# Substitutions in a nanobody against the acetolactate synthase II small subunit

The target is the acetolactate synthase II small subunit from Gammaproteobacteria.

Target sequence: MRYQFEMTLRRAEGALVRVLGTTERRGFRPLTFEGAAGEDDDRWSLRMTVEGDRAASALQGQLAKLYDCLSVEVQPCR

Starting nanobody, numbered sequentially along the chain: EVQLLESGGGEVQPGGSLRLSCAASGFTSSDYYSHWYRQAPGKQREWVSTILLSGMIFYASSVKGRFTISRDNAKNTLYLQMSSLRAEDTAVYYCAKDRLDPETDRWYDYWGQGTLVTVKP

Modelled complex:
């Protein structure tokens, strides 16, 4: 199954890498990763597509626990 | 003790190339994510590239196609090969490593001191 994650992160050093690392450690494979400065330059806006056989809500929960994470939304890709 | 030391910075003409190196010491395992950041004068530090534990590689859109991240585990060294350099690539370049501690579920990061790259007009 493929899922698209959209996240807003604090613009902390390493925040993008921690998202990628958490994704990989939880058994999902990141396929695409597009990060940019957010609306206030104090935030990262992130869109990431992942592939995995586990429930996407489990990854969503782990990403939401990152202190860098301000919001995380997920939807299946078609 | 964990240390990261960057080298390879310098002055280069537009269109030129440089290879940055980051020597790592004191790391006890291979479960560190490796990445490069840069900071231009008067700007916030920005992400450049990451290599995952699996070996998958991601780049910021501003450098994709021009920069190549790689590593030599035998030498404990991370590299950034930069090509087609432009004035906007002028920055201090930092290598960094991140680890998720499986005992605490906390992320720990380590940063080098930086190496300056100047692309002259």
């Amino acid at each position: 199954m493929r899922y698209q994650f959209e996240m807003t992160l604090r613009r902390a050093e390493g925040a993008l890498v921690r998202v990628l690392g958490t994704t990989e450690r939880r058994g999902f494979r990141p396929l695409t990763f597009e990060g940019a400065a957010g609306e206030d330059d104090d935030r990262w806006s992130l869109r990431m597509t992942v592939e995995g056989d586990r429930a996407a809500s489990a990854l969503q929960g782990q990403l939401a626990k990152l202190y860098d994470c301000l919001s995380v939304e997920v939807q299946p890709c078609r | 003790e964990v240390q990261l030391l960057e080298s390879g910075g310098g002055e280069v003409q537009p269109g030129g190339s440089l290879r940055l190196s980051c020597a790592a010491s004191g790391f006890t395992s291979s479960d560190y994510y490796s990445h490069w950041y840069r900071q231009a004068p008067g700007k916030q530090r920005e992400w450049v590239s990451t290599i995952l534990l699996s070996g998958m590689i991601f780049y910021a859109s501003s450098v994709k196609g021009r920069f190549t991240i790689s590593r030599d585990n035998a030498k404990n060294t991370l590299y950034l090969q930069m090509s087609s350099l432009r004035a906007e690539d002028t920055a201090v370049y930092y290598c960094a490593k991140d680890r998720l501690d499986p005992e605490t579920d906390r992320w720990y990061d380590y940063w080098g001191q930086g190496t300056l790259v100047t692309v002259k007009p």

All structures are computed, and every binding outcome is a prediction from scoring the modelled interface, not a measurement.

## Round 1: Proline in place of Ile57

With proline in place of Ile57 in CDR2, the nanobody scores above the starting design and becomes the parent for subsequent substitutions. Neither residue makes lasting contact with the target, so contacts do not explain the gain. Proline may stiffen the backbone beside the binder's Phe58, which lies against target Leu20, Pro30, Thr32 and Phe33.

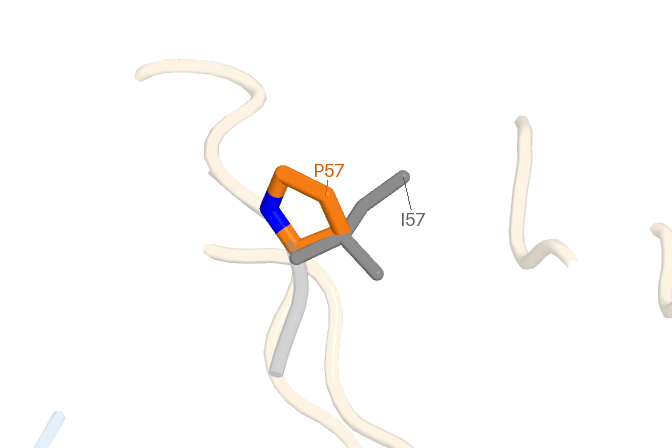
Proline in place of Ile57, with no target residue near enough to draw; close-ups show old side chains in gray, new ones in orange and target residues in blue. Each close-up shows one of several predicted models, with close polar atoms joined by dashes; the description keeps to bonds found in a majority of the models.

## Round 2: Tyr31, Ile52 and Tyr107

Tyrosine in place of both Asp31 and Trp107, with isoleucine in place of Leu52, ranks worse than the parent. In CDR3, Trp107 covers target Arg18 and Gly21, whereas the smaller tyrosine only grazes Arg18. In CDR2, Ile52 keeps target Leu20 and Pro30 but loses Glu24. Position 31, in CDR1, stays unengaged. The nanobody also shifts, and its Tyr33 and Tyr37 lose hydrogen bonds to the target backbone, so the cost may be spread widely.

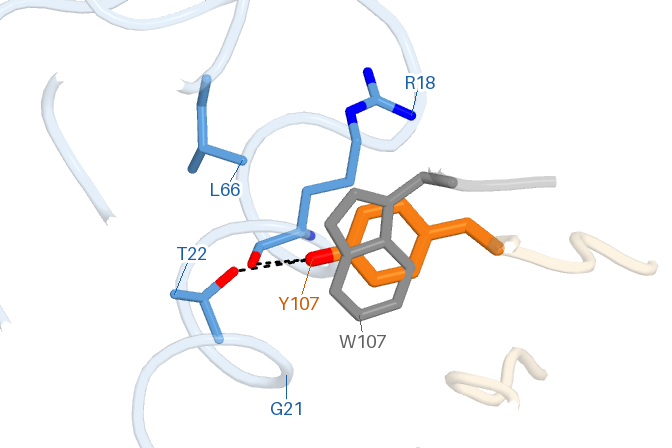
Tyrosine in place of Trp107, with target Arg18, Gly21, Thr22 and Leu66.

## Round 3: Arg31, Phe33 and Ala52

Arginine in place of Asp31, phenylalanine in place of Tyr33 and alanine in place of Leu52 together score far below the parent. No reliable complex emerges, so any explanation rests on the parent's contacts. Phenylalanine lacks the hydroxyl that lets Tyr33 hydrogen-bond to target Glu24 and the Gly21 backbone, and alanine is probably too short to fill leucine's space against target Leu20, Glu24 and Pro30.

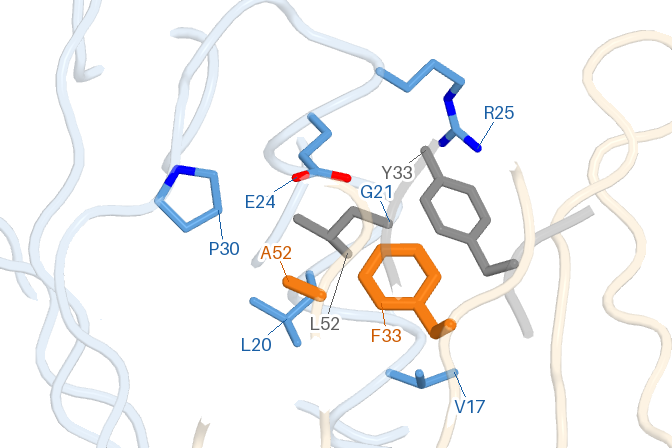
Phenylalanine in place of Tyr33 and alanine in place of Leu52, near target Leu20, Gly21, Glu24 and Pro30.

## Round 4: Asn33 and Leu102

With asparagine in place of Tyr33 and leucine in place of Pro102, the design is predicted to bind far more tightly, and it becomes the parent. Pro102 has no stable partner, but leucine reaches from CDR3 to target Arg25, presumably using the arginine's aliphatic stem. The backbone of the binder's Leu100 gains a hydrogen bond to the same arginine.

Asn33 gives up the tyrosine's hydrogen bonds and only brushes target Gly21 and Glu24. The CDR3 contacts therefore look the likelier source of the gain, although neither substitution is tested alone.

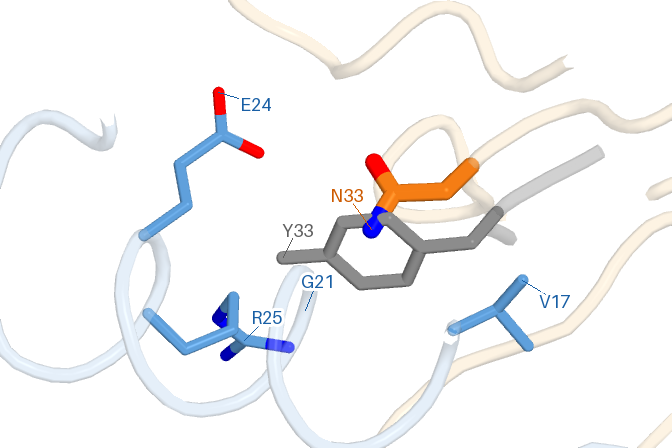
Asparagine in place of Tyr33, with target Val17, Gly21, Glu24 and Arg25.

## Round 5: His52 and Val98

Histidine in place of Leu52 and valine in place of Asp98 rank far worse, and the parent stands. The variant cannot be placed on the target with confidence. Asp98, in CDR3, only skims target Val17, while Leu52 nestles against target Leu20, Glu24 and Pro30, a largely nonpolar site that may suit a polar ring poorly.

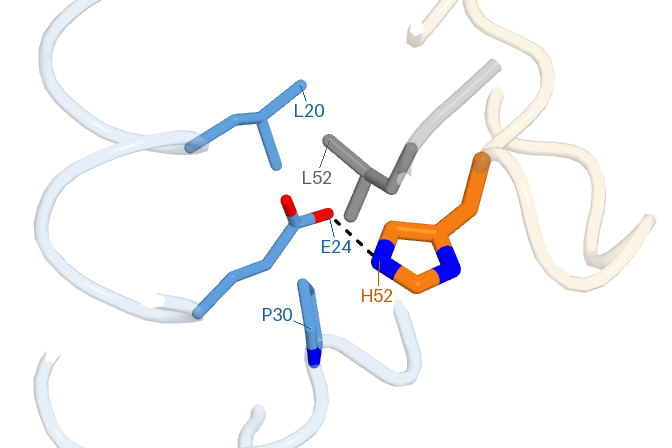
Histidine in place of Leu52, with target Leu20, Glu24 and Pro30.

## Round 6: Trp31 and Asp107

Predicted binding is far weaker with tryptophan in place of Asp31 and aspartate in place of Trp107. In this parent, Asp31 forms a salt bridge with target Arg25, and Trp107 lies over target Arg18 and Gly21. The variant has no dependable pose, plausibly because it sheds both that charge and that broad ring.

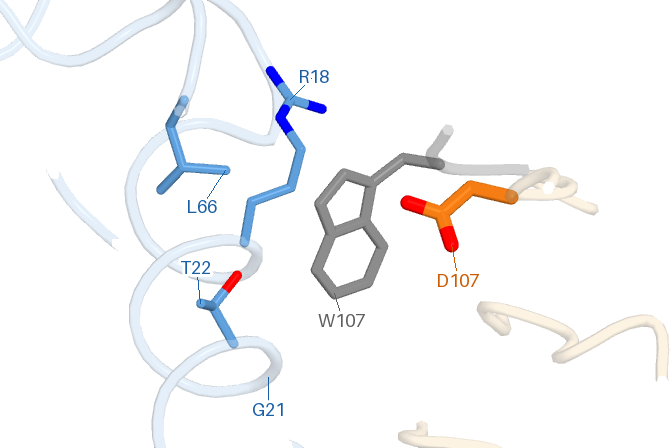
Aspartate in place of Trp107, overlaid on the parent's pose, with target Arg18, Gly21, Thr22 and Leu66.

## Round 7: Met58 and Trp102

Methionine in place of Phe58, paired with tryptophan in place of Leu102, scores far below the parent. Its binding geometry is unresolved. Flexible methionine may be a poor substitute for the flat ring spanning target Leu20, Pro30, Thr32 and Phe33, and tryptophan may be too bulky where leucine meets target Arg25.

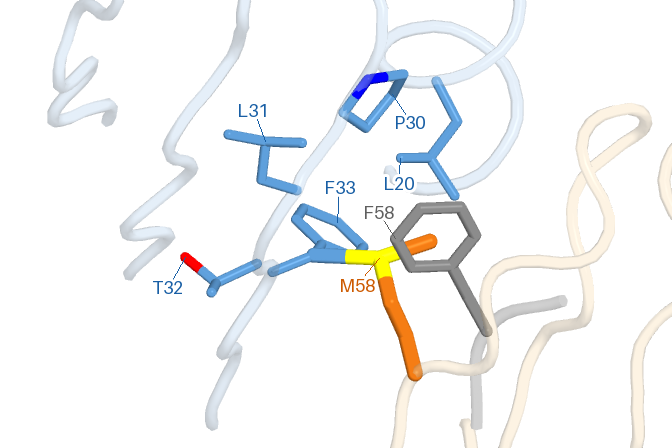
Methionine in place of Phe58, with target Leu20 and Pro30 through Phe33.

## Round 8: Val58 and Tyr107

Valine in place of Phe58 and tyrosine in place of Trp107 leave the design ranking far worse. No convincing complex is predicted. Both substitutions shrink a packing side chain, the first facing the target's strand around Pro30 and the second its helix at Arg18 and Gly21, so lost surface is a reasonable explanation.

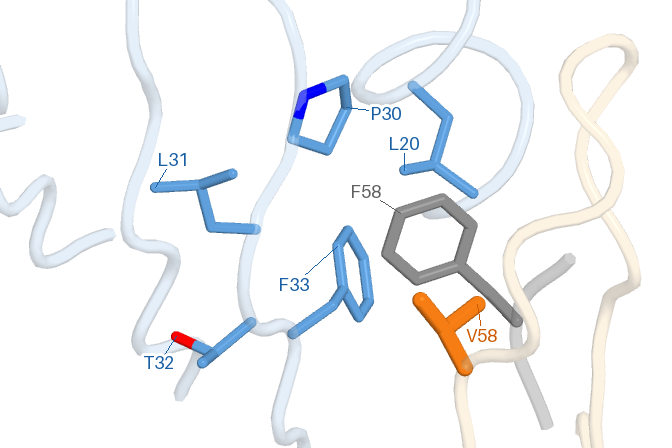
Valine in place of Phe58, with target Leu20 and Pro30 through Phe33.

## Round 9: Ile52 and Phe53

Isoleucine in place of Leu52 with phenylalanine in place of Leu53 scores about level with the parent, which is retained. Ile52 holds target Glu24 and Pro30 but releases Leu20. Position 53 hydrogen-bonds to target Glu24 through its backbone, which phenylalanine preserves. The tolerance of isoleucine here hints that it is not the main problem in round 2.

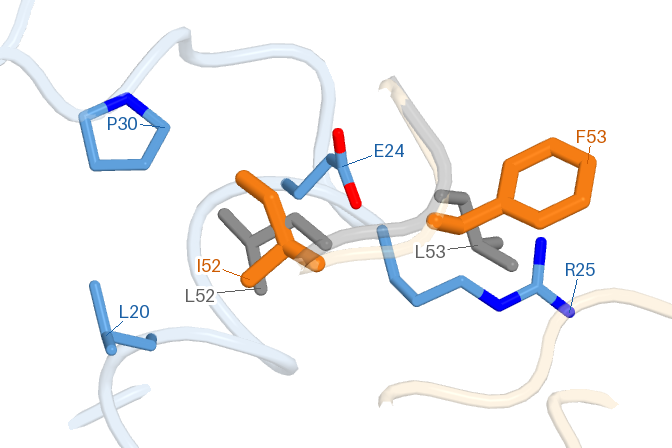
Isoleucine in place of Leu52 and phenylalanine in place of Leu53, with target Leu20, Glu24, Arg25 and Pro30.

## Round 10: Aspartate in place of Thr104

Aspartate in place of Thr104 leaves the ranking essentially unchanged and is not carried into the next round. Neither side chain at this CDR3 position engages the target steadily. A new contact between the binder's Met56 and target Arg29 brings no evident benefit.

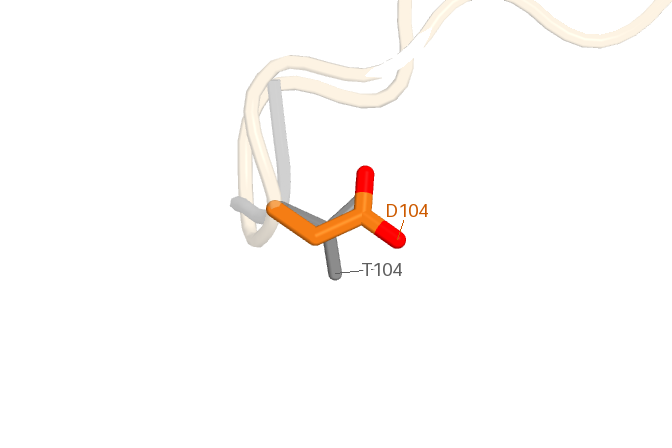
Aspartate in place of Thr104, with no target residue close enough to show.

## Round 11: Met100 and Ala102

With methionine in place of Leu100 and alanine in place of Leu102, the nanobody is predicted to bind far more weakly. Its placement is uncertain, but both parent leucines engage target Arg25. Methionine could in principle keep the backbone hydrogen bond at 100, so suspicion falls more on the shortened side chain at 102.

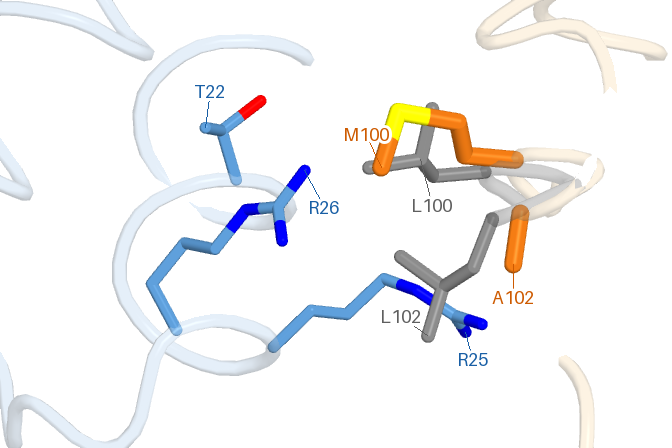
Methionine in place of Leu100 and alanine in place of Leu102, with target Thr22, Arg25 and Arg26.

## Round 12: Ile56 and Val58

Isoleucine in place of Met56 and valine in place of Phe58 rank far below the parent. There is no trustworthy pose to inspect. Met56 makes only glancing contact with target Pro30 and Leu31, making removal of the well-packed Phe58 ring the likelier cause. Each variant lacking that ring fares badly, though always alongside another substitution.

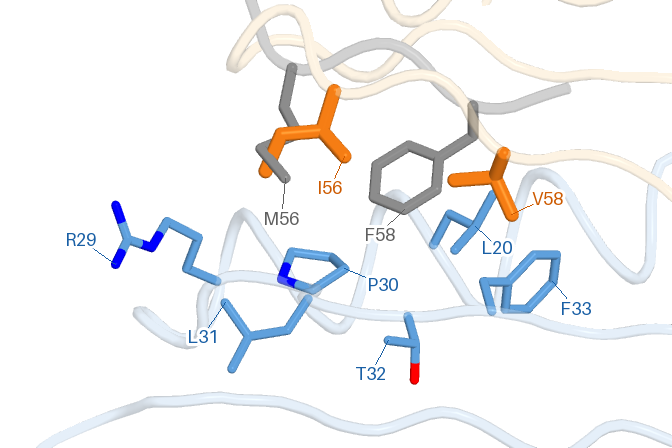
Valine in place of Phe58 and isoleucine in place of Met56, with target Leu20 and Arg29 through Phe33.

## Round 13: Trp50 and His52

Tryptophan in place of Thr50 and histidine in place of Leu52 give a design that scores far below the parent. It finds no well-defined position on the target. Both original CDR2 residues touch target Leu20, and putting rings side by side there probably overcrowds the site.

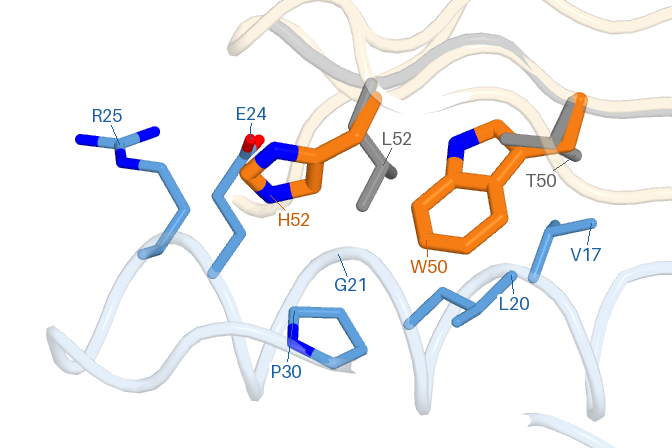
Histidine in place of Leu52 and tryptophan in place of Thr50, overlaid on the parent's pose, near target Val17, Leu20, Glu24 and Pro30.

## Round 14: Tyr33, Ser98 and Leu99

Tyrosine in place of Asn33, serine in place of Asp98 and leucine in place of Arg99 rank about the same as the parent, which stays. Tyr33 recovers its hydrogen bonds to target Glu24 and the Gly21 backbone, and leans on Arg25. Ser98 and Leu99 make no persistent contact. The binder's Leu100, however, loses its backbone hydrogen bond to target Arg25, which may offset the recovered contacts.

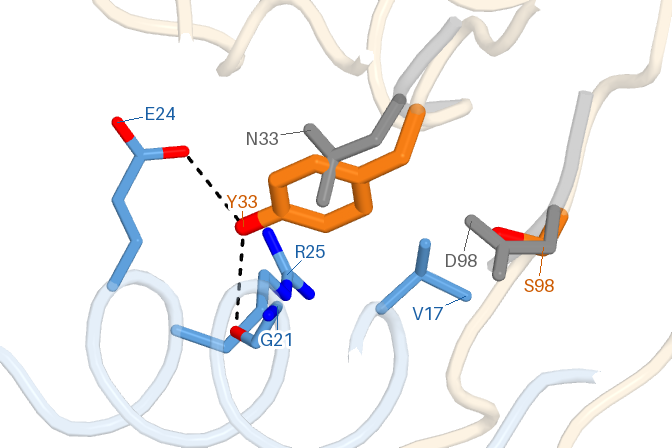
Tyrosine in place of Asn33 and serine in place of Asp98, with target Val17, Gly21, Glu24 and Arg25.

## Round 15: Asp50, Thr105 and Phe107

Far weaker binding is predicted for aspartate in place of Thr50, threonine in place of Asp105 and phenylalanine in place of Trp107. Without a credible complex, any of these could be responsible. Asp50 would put a charge against target Leu20, Thr105 cannot keep the salt bridge to target Arg26, and Phe107 offers less surface to target Arg18 and Gly21.

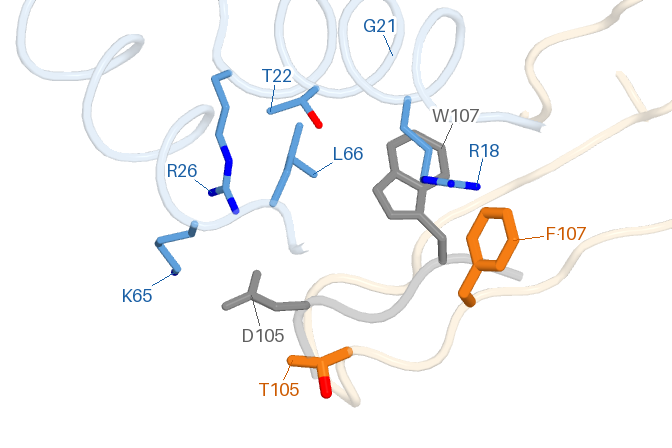
Phenylalanine in place of Trp107 and threonine in place of Asp105, overlaid on the parent's pose, near target Arg18, Gly21, Thr22 and Arg26.

## Round 16: Tyr33, Ser98 and Asp104

Tyrosine in place of Asn33, serine in place of Asp98 and aspartate in place of Thr104 score above the parent, and all are carried forward. Tyr33 again hydrogen-bonds to target Gly21 and Glu24, and this time the binder's Leu100 keeps its bond to target Arg25. Trp107 adds a hydrogen bond to target Thr22 and Phe58 reaches target Leu31, while Leu52 slips off target Leu20.

Neither Ser98 nor Asp104 holds onto the target. The design differs from round 14 only in keeping Arg99 and taking Asp104, so one or both may help indirectly by shaping CDR3.

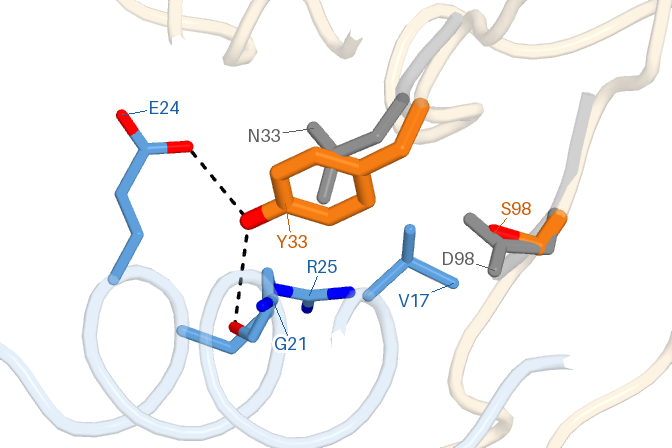
Tyrosine in place of Asn33 and serine in place of Asp98, beside target Val17, Gly21, Glu24 and Arg25.

## Round 17: Histidine in place of Ser54

Histidine in place of Ser54, in CDR2, ranks worse than the new parent. Serine hydrogen-bonds to target Glu24 through both backbone and hydroxyl. Histidine keeps the backbone bond but merely rests its ring against the glutamate, and the binder's Trp107 loses its packing against target Thr22. The carboxylate seems better served by a small hydrogen-bond donor than by added bulk.

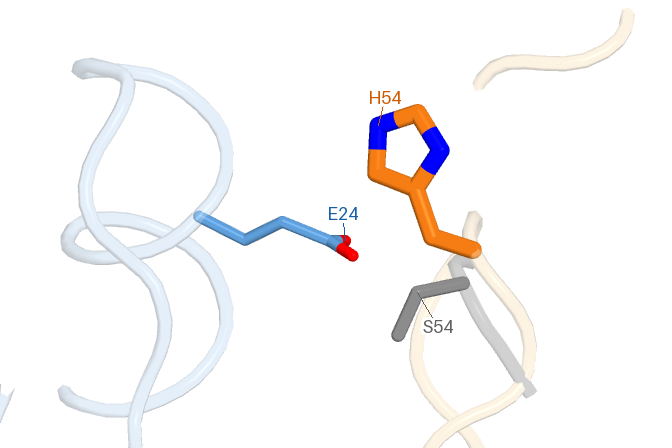
Histidine in place of Ser54, with target Glu24.

## Round 18: Glu31 and Lys52

Glutamate in place of Asp31 and lysine in place of Leu52 score far below the parent. The modelled arrangement is too uncertain to read. Glutamate retains the charge that pairs with target Arg25, though with a longer reach. Lysine looks more disruptive: despite the nearby target Glu24, it would bring a charge into the nonpolar patch by Pro30 and Leu20.

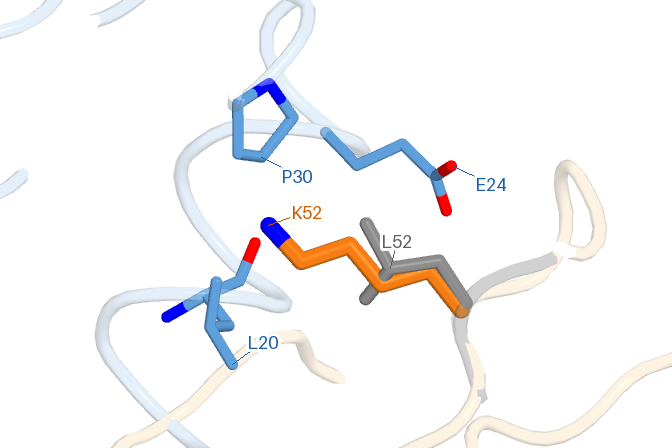
Lysine in place of Leu52, overlaid on the parent's pose, with target Leu20, Glu24 and Pro30.

## The resulting design

The best design comes from round 16 and is predicted to bind far more tightly than the starting nanobody. It carries Pro57, Ser98, Leu102 and Asp104, with the original Tyr33 restored.

Final sequence: EVQLLESGGGEVQPGGSLRLSCAASGFTSSDYYSHWYRQAPGKQREWVSTILLSGMPFYASSVKGRFTISRDNAKNTLYLQMSSLRAEDTAVYYCAKSRLDLEDDRWYDYWGQGTLVTVKP

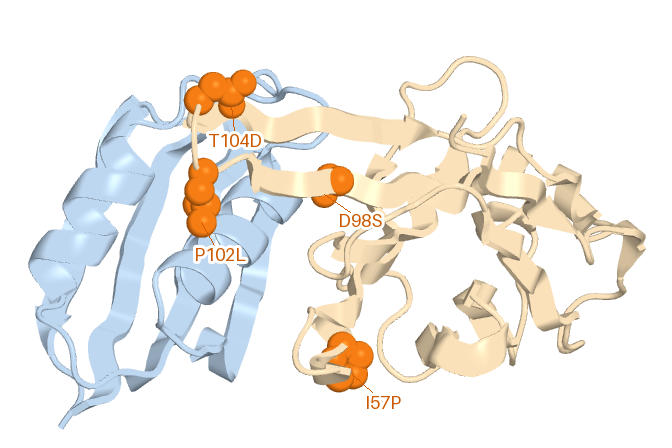
The whole final complex, with the target pale blue, the binder pale orange and side chains that differ from the start as orange spheres.

## What this target wants from a binder

The predictions favor nonpolar cover where the target's helix meets its strand. That means an aromatic Phe58 across target Leu20 and Pro30 through Phe33, a branched aliphatic residue at binder position 52, and a compact Thr50. Framework Trp47 extends this cover to target Leu16 and Val17, although it is never varied.

Along the helix, they favor Trp107 over target Arg18, Gly21 and Thr22, and hydroxyls at binder positions 33 and 54 for target Glu24, though Tyr33 is dispensable in one Leu102 design. The target's arginines are met by acidic partners: binder Asp31 with Arg25, Asp105 with Arg26 and the untested Asp109 with Arg18. Target Arg25 also takes packing from Leu102 and a hydrogen bond from the Leu100 backbone. Proline at binder position 57 helps without any steady contact.

The predictions disfavor smaller side chains at binder positions 58 and 107, tiny or polar ones at 52, bulk or charge at 50, histidine at 54, and alanine or tryptophan at 102. Only the penalty at 54 is isolated by a single substitution, and the rest are inferred from combinations.